Designing a minibinder against a DUF1413 domain protein

The target is a DUF1413 domain-containing protein from Bacillota, possibly a single domain of it.

Target sequence: MIITSETSLSDLFEIAIKATKDLSPNEEFIVKDLFRGFEWNRIPKGNRTKLGSQFFTYVNSNKCENIIALGKTAQNQQRYKSTI

The starting binder has 77 residues: GLSKKELIDKLHEIFEKYADVKESVVVKLIEEAFGIKLSKKALKIIEDWLDEQYGPVTKEDIEKFIDRVLKANAEDQ

Here is the predicted structure of the unmutated complex.
Amino acid sequence: MIITSETSLSDLFEIAIKATKDLSPNEEFIVKDLFRGFEWNRIPKGNRTKLGSQFFTYVNSNKCENIIALGKTAQNQQRYKSTI
Amino acid sequence: GLSKKELIDKLHEIFEKYADVKESVVVKLIEEAFGIKLSKKALKIIEDWLDEQYGPVTKEDIEKFIDRVLKANAEDQ
């Protein structure tokens, strides 16, 4: 799928979840890292915020057993770690 | 003028309501609350924070952000 400024939040979320499948154990990341740099730059700021909030909710849900939330960066980006 | 607590509450309300918050709004509120003019270094911290942050913003996040801005501003005095 080619990401554009019009790609839906639900599609972006699904792409993010799929990308986490390629993480190694103990690998730390922020949601931005789940996209190639040019892909992330295409996402409007409002949708980056909504995606970040949706991903955080998913990680804290009982549906996510392989990612834990850590602290935040100085730029208030939520950090995560893959547990498997 | 606003107290620090009132500023945090007001910024929190704005971040909850708007997904893309303008730098000028944040700068104006901070300058009015503290009666100051922000330095170039402090303005850069605000710009970078607003550009790079995403996801939920808590009152604690806002307090830490304000403290960083004020520290940077004081260092240029």
């Amino acid at each position: 799928m080619i990401i554009t400024s019009e790609t839906s939040l639900s599609d972006l979320f699904e792409i993010a979840i799929k990308a986490t499948k390629d993480l190694s154990p103990n690998e730390e990341f922020i949601v931005k890292d789940l996209f190639r740099g040019f892909e992330w730059n295409r996402i409007p700021k409002g949708n980056r915020t909504k995606l970040g909030s949706q991903f955080f909710t998913y990680v804290n849900s009982n549906k996510c057993e392989n990612i834990i939330a850590l602290g935040k960066t100085a730029q208030n980006q939520q950090r995560y770690k893959s547990t498997i | 003028g606003l107290s620090k607590k009132e500023l945090i509450d007001k910024l929190h309300e704005i971040f909850e309501k708007y997904a893309d918050v303008k730098e000028s709004v944040v700068v104006k509120l901070i300058e009015e609350a503290f009666g100051i003019k922000l330095s170039k270094k402090a303005l850069k911290i605000i710009e970078d924070w607003l550009d790079e942050q995403y996801g939920p913003v808590t009152k604690e996040d806002i307090e830490k952000f304000i403290d960083r801005v004020l520290k940077a501003n004081a260092e240029d005095q």

The site on the target includes a helical surface carrying K45, G46, T49 and F56, and a strand-and-loop segment from K72 to Q77. The binder meets it with a loop around position 19, helix 3, the following loop, and helix 4. All structures and binding effects here are computed, not measured. Each candidate is made from the best design so far, called the baseline, and compared with it.

The first candidate is L50E+Y54R. Binder L50, in helix 3, makes a backbone hydrogen bond to target K45, while loop residue Y54 rests against target V31, K32, W40, R48 and Q77. The pair is predicted to render the binder less potent. No reliable pose emerges, so new contacts cannot be read. Replacing two largely hydrophobic side chains with charges may cost packing.

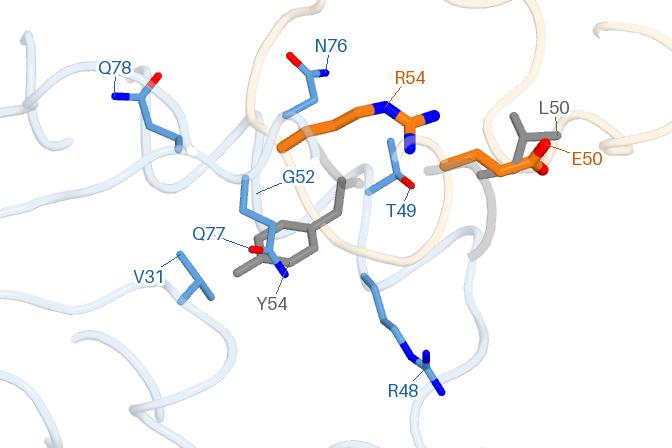
Binder L50E+Y54R, with old side chains in gray, new ones in orange, and target residues including V31, R48 and Q77 in blue. These views use one predicted model apiece and draw its polar contacts as dashes; some don't hold up in repeat predictions, and the text doesn't count them.

Next comes A19E+L50R+E52D. The binder's A19, L50 and E52 hydrogen-bond through their backbones to target T49, K45 and Q77, respectively, and A19 also touches target G46. With these substitutions, the binder is expected to hold the target more loosely. Its placement is uncertain, though an arginine near target K45 could bring charge repulsion.

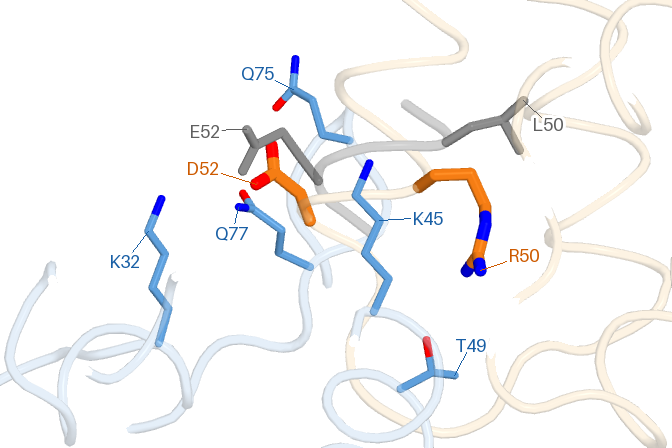
Binder L50R+E52D near target K32, K45, Q75 and Q77.

A19Q+Y54L+G55N alters both contacting loops: A19 beside target G46, the broadly packed Y54, and G55, which grazes target T49, G52 and S53. The variant behaves as a compromised binder in the prediction, with no dependable pose. Larger residues at 19 and 55 might crowd the loops, but their effects cannot be separated from losing the tyrosine.

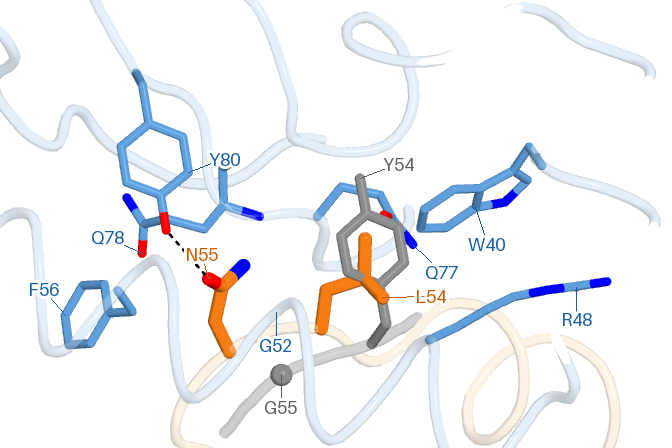
Binder Y54L+G55N near target W40, R48, G52 and Q77.

In E32K+W49F+E52N, binder E32 lies in helix 2 without lasting target contact, while W49 and E52 in helix 3 both lean on target Q75. The combination lowers predicted potency. The binding geometry is unresolved, so contacts offer no explanation.

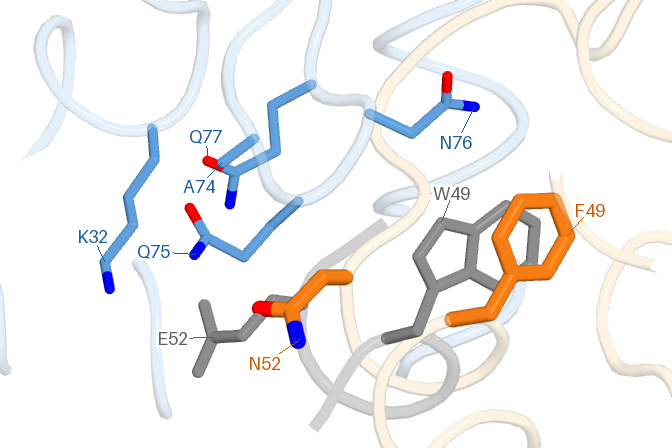
Binder W49F+E52N near target Q75, N76 and Q77.

P56Y+R68Y replaces a loop proline packed against target F56 and a helix 4 arginine that hydrogen-bonds to the backbone of target A74. For this pair, modelled binding is looser, and no clear pose results. Proline restricts the backbone, so its removal may leave the loop less well shaped.

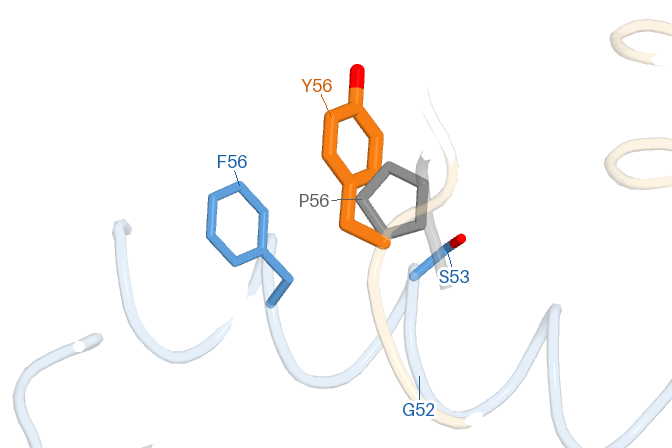
Binder P56Y beside target G52, S53 and F56.

L50Q+D61T changes the leucine whose backbone meets target K45 and a helix 4 aspartate that forms a salt bridge with target K72. This variant is computed to be a poorer binder. Its pose is unreliable, but neutral threonine cannot keep the salt bridge, a plausible cost.

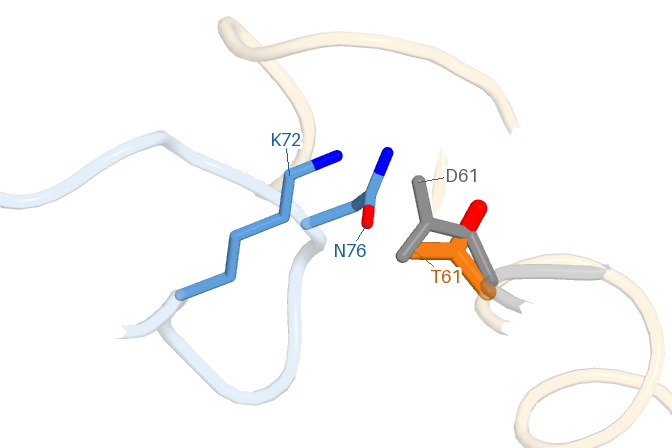
Binder D61T laid onto the baseline pose, with target K72 and N76.

D51W+Y54W+P56Y puts large aromatics at three binder positions. D51, in helix 3, only brushes target K45 and R48, Y54 contacts the patch around target W40, and P56 meets target F56. The set renders the binder less potent in the prediction. No trustworthy arrangement appears, perhaps because the rings are hard to accommodate. The starting design remains the baseline.

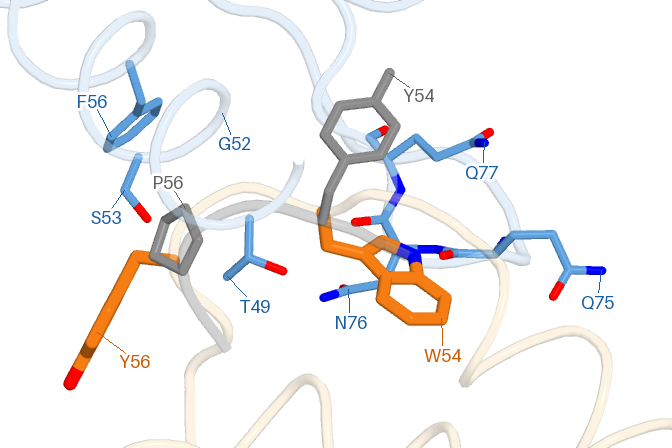
Binder Y54W+P56Y laid onto the baseline pose, with target T49, F56, N76 and Q77.

A19G removes a single methyl group from the loop residue that touches target G46 and bonds to target T49. Here the binder is predicted to bind far more tightly, and A19G enters the baseline. G19 keeps the backbone bond. New hydrogen bonds join binder K17 to target K50, and binder Q53 to target T49 and Q75, although binder W49 and Q53 lose some packing. Glycine probably allows a closer approach or a backbone shape that alanine resists.

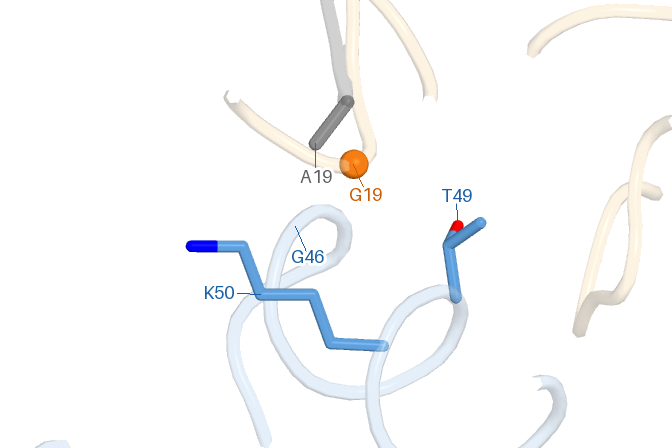
Binder A19G beside target G46, T49 and K50.

W49N replaces a helix 3 tryptophan that now scarcely reaches target N76. The variant behaves as a severely compromised binder in the model. N49 makes only glancing contact, and the hydrogen bonds gained with A19G vanish while other contacts form. Direct contact explains little here, so the tryptophan may support the binder's own shape.

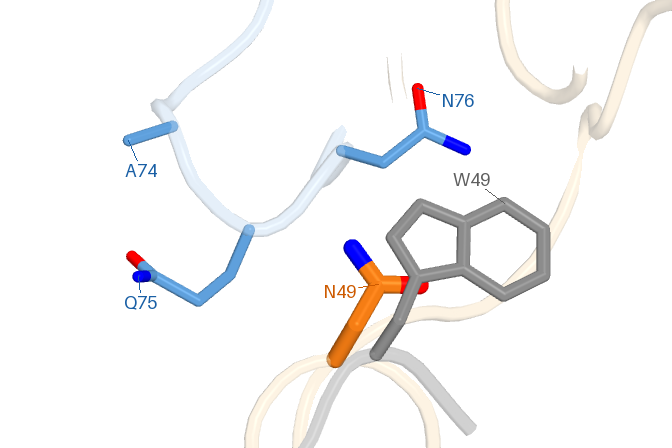
Binder W49N beside target A74, Q75 and N76.

Q53R+D61A changes a loop glutamine that hydrogen-bonds to target T49, Q75 and N76, and the aspartate that engages target K72 and N76. Together they render the binder far less potent by prediction, with no credible pose. Removing a salt bridge while adding positive charge near a lysine-rich surface may be responsible.

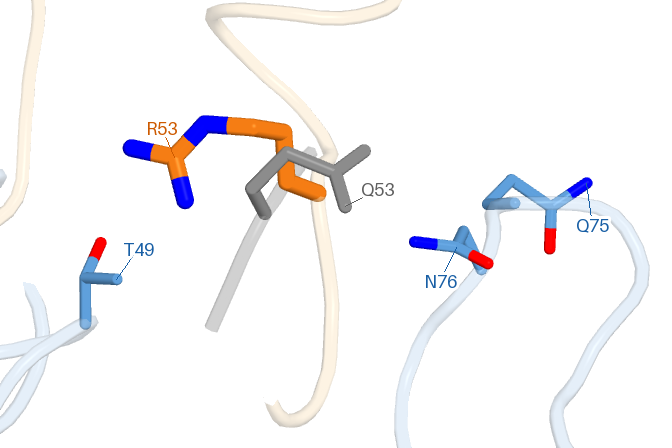
Binder Q53R laid onto the baseline pose, with target T49, Q75 and N76.

Q53M+Y54D changes that same glutamine and its neighbor, which now lies against target I30, K32, W40 and Q77. For this pair, predicted binding is tighter, and both substitutions join the baseline. M53 packs against target T49 and N76 and bonds backbone to backbone with target Q75. D54 pairs likewise with target N76 and also bonds to the backbone of target Q78. Binder W49 regains its packing. The loop seems to follow the target strand better, though neither substitution is tested alone.

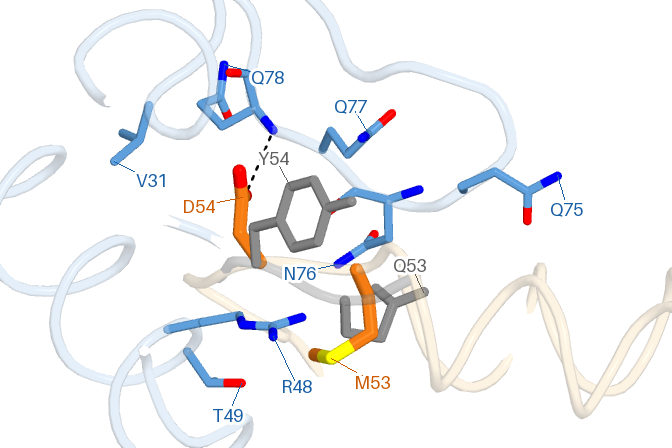
Binder Q53M+Y54D near target T49, Q75, N76 and Q78.

G19W puts the largest side chain where glycine offers only a backbone bond to target T49. The variant is modelled as a weaker binder. W19 keeps that bond and adds packing with target G46, T49, K50 and S53, but binder D54 and P56 each lose a hydrogen bond to target N76. Bulk here may shift the other loop, so more local contact need not help.

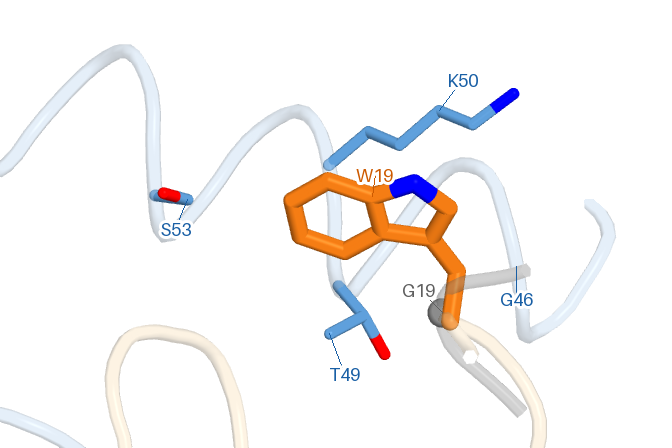
Binder G19W among target G46, T49, K50 and S53.

G19K+D20N+P56I changes that glycine, the adjacent D20 resting on target K45, and P56, which touches target S53 and F56 and bonds to target K72 and N76. The trio is predicted to render the binder far less potent. K19 sits close to the like charge of target K50, while N20 keeps the old contact. I56 loses the proline's packing, and both it and binder D54 lose bonds to target N76. Repulsion and a reshaped loop could both contribute.

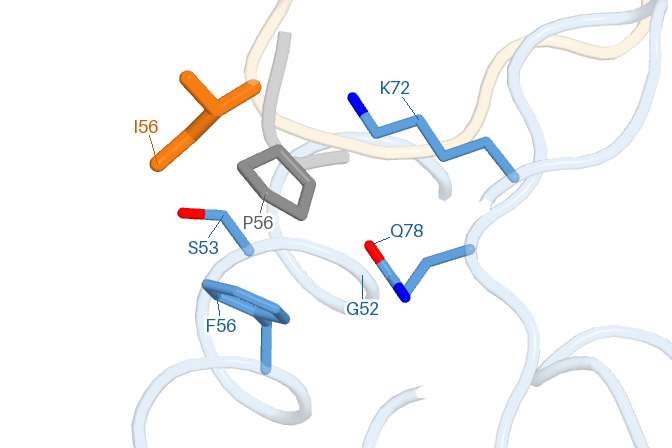
Binder P56I near target S53, F56 and K72.

K17R+E52K+R68W spans three binder helices. K17, in helix 1, skims target K50. E52 forms a salt bridge with target K32 and contacts target Q75 and Q77, and R68 bonds to the backbone of target A74. With these changes, computed binding is tighter, and all three are carried forward. R17 makes a backbone bond to target K50, W68 lies against target A74, and K52 retains only the packing on target Q75. The gains may outweigh the lost salt bridge, but no single substitution can take the credit.

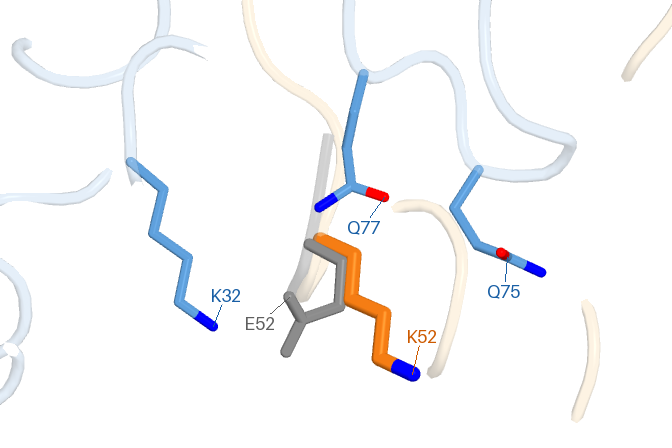
Binder E52K near target K32, Q75 and Q77.

W49N is tried on this baseline, where the tryptophan packs against target Q75 and N76. The variant behaves as a much poorer binder in the prediction. N49 touches target Q75 and hydrogen-bonds to target N76, yet binder D54 and P56 each lose a bond to that asparagine. As before, bonds in the following loop suffer, suggesting that the large ring helps position it.

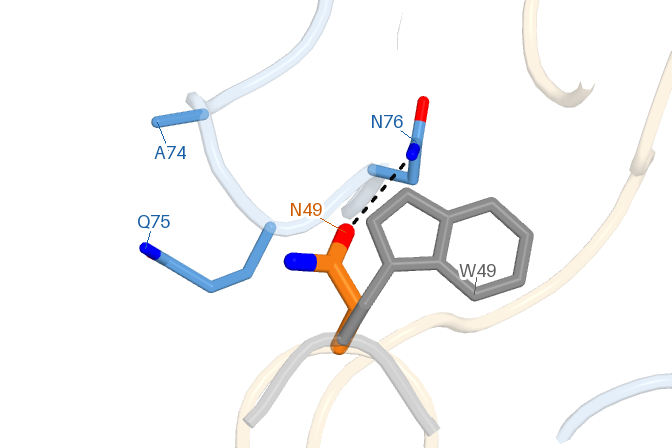
Binder W49N with target A74, Q75 and N76.

G55A+W68R changes a loop glycine, now bonded backbone to backbone with target T49, and the tryptophan resting on target A74. For this pair, expected binding is far looser. R68 recovers its bond to target A74, and A55 bonds to target N76 instead of T49. Binder G19 also loses its bond to target T49, D54 a bond to target N76, and P56 its packing on target F56. The added methyl may distort the loop, although the change at 68 could share the blame.

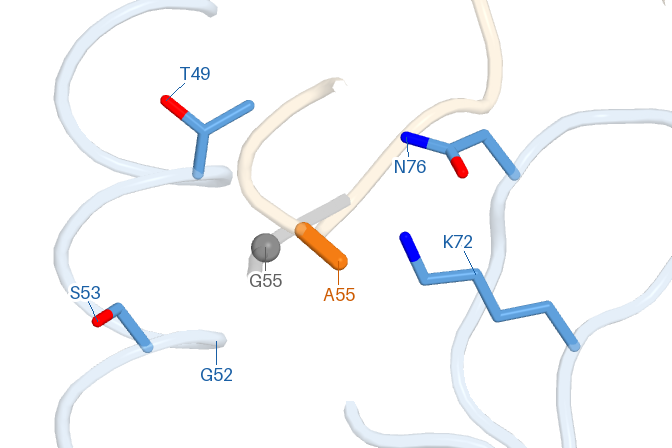
Binder G55A near target T49, G52, S53 and N76.

The best design overall carries K17R+A19G+E52K+Q53M+Y54D+R68W. It is predicted to bind far better than the start, with a confidently modelled interface.

Final sequence: GLSKKELIDKLHEIFERYGDVKESVVVKLIEEAFGIKLSKKALKIIEDWLDKMDGPVTKEDIEKFIDWVLKANAEDQ

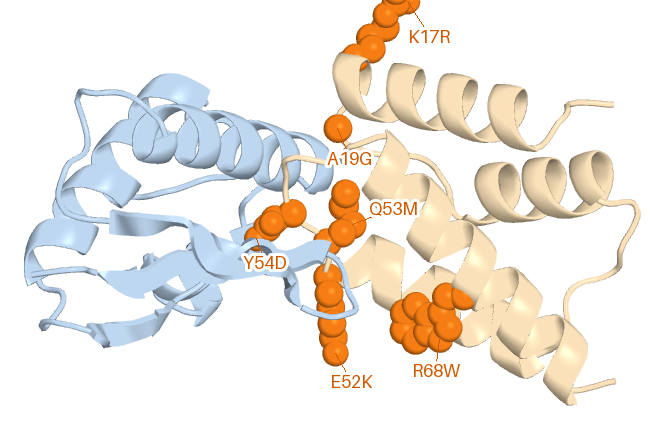
The whole final complex, with the target in pale blue, the binder in pale orange, and side chains that differ from the start as orange spheres.

The predictions favor a binder that brings its backbone close to the target. Binder positions 17, 19, 50 and 55 bond to the target helix bearing K45, T49 and K50, while 53 and 54 pair with the backbone of target Q75 and N76. The clearest preferences, supported by single substitutions, are glycine at binder position 19 and tryptophan at 49.

Combined substitutions more tentatively favor a binder loop with methionine at 53 for packing, aspartate at 54 for hydrogen bonding, glycine at 55, and proline at 56 against target F56. They also support keeping binder L50 and an acidic residue at 61 facing target K72. Binder R17, K52 and W68 are favored as a set. The predictions argue against bulk or charge at 19, a small polar residue at 49, and changes that gain local contact while pulling the binder's loop off its backbone bonds to target N76.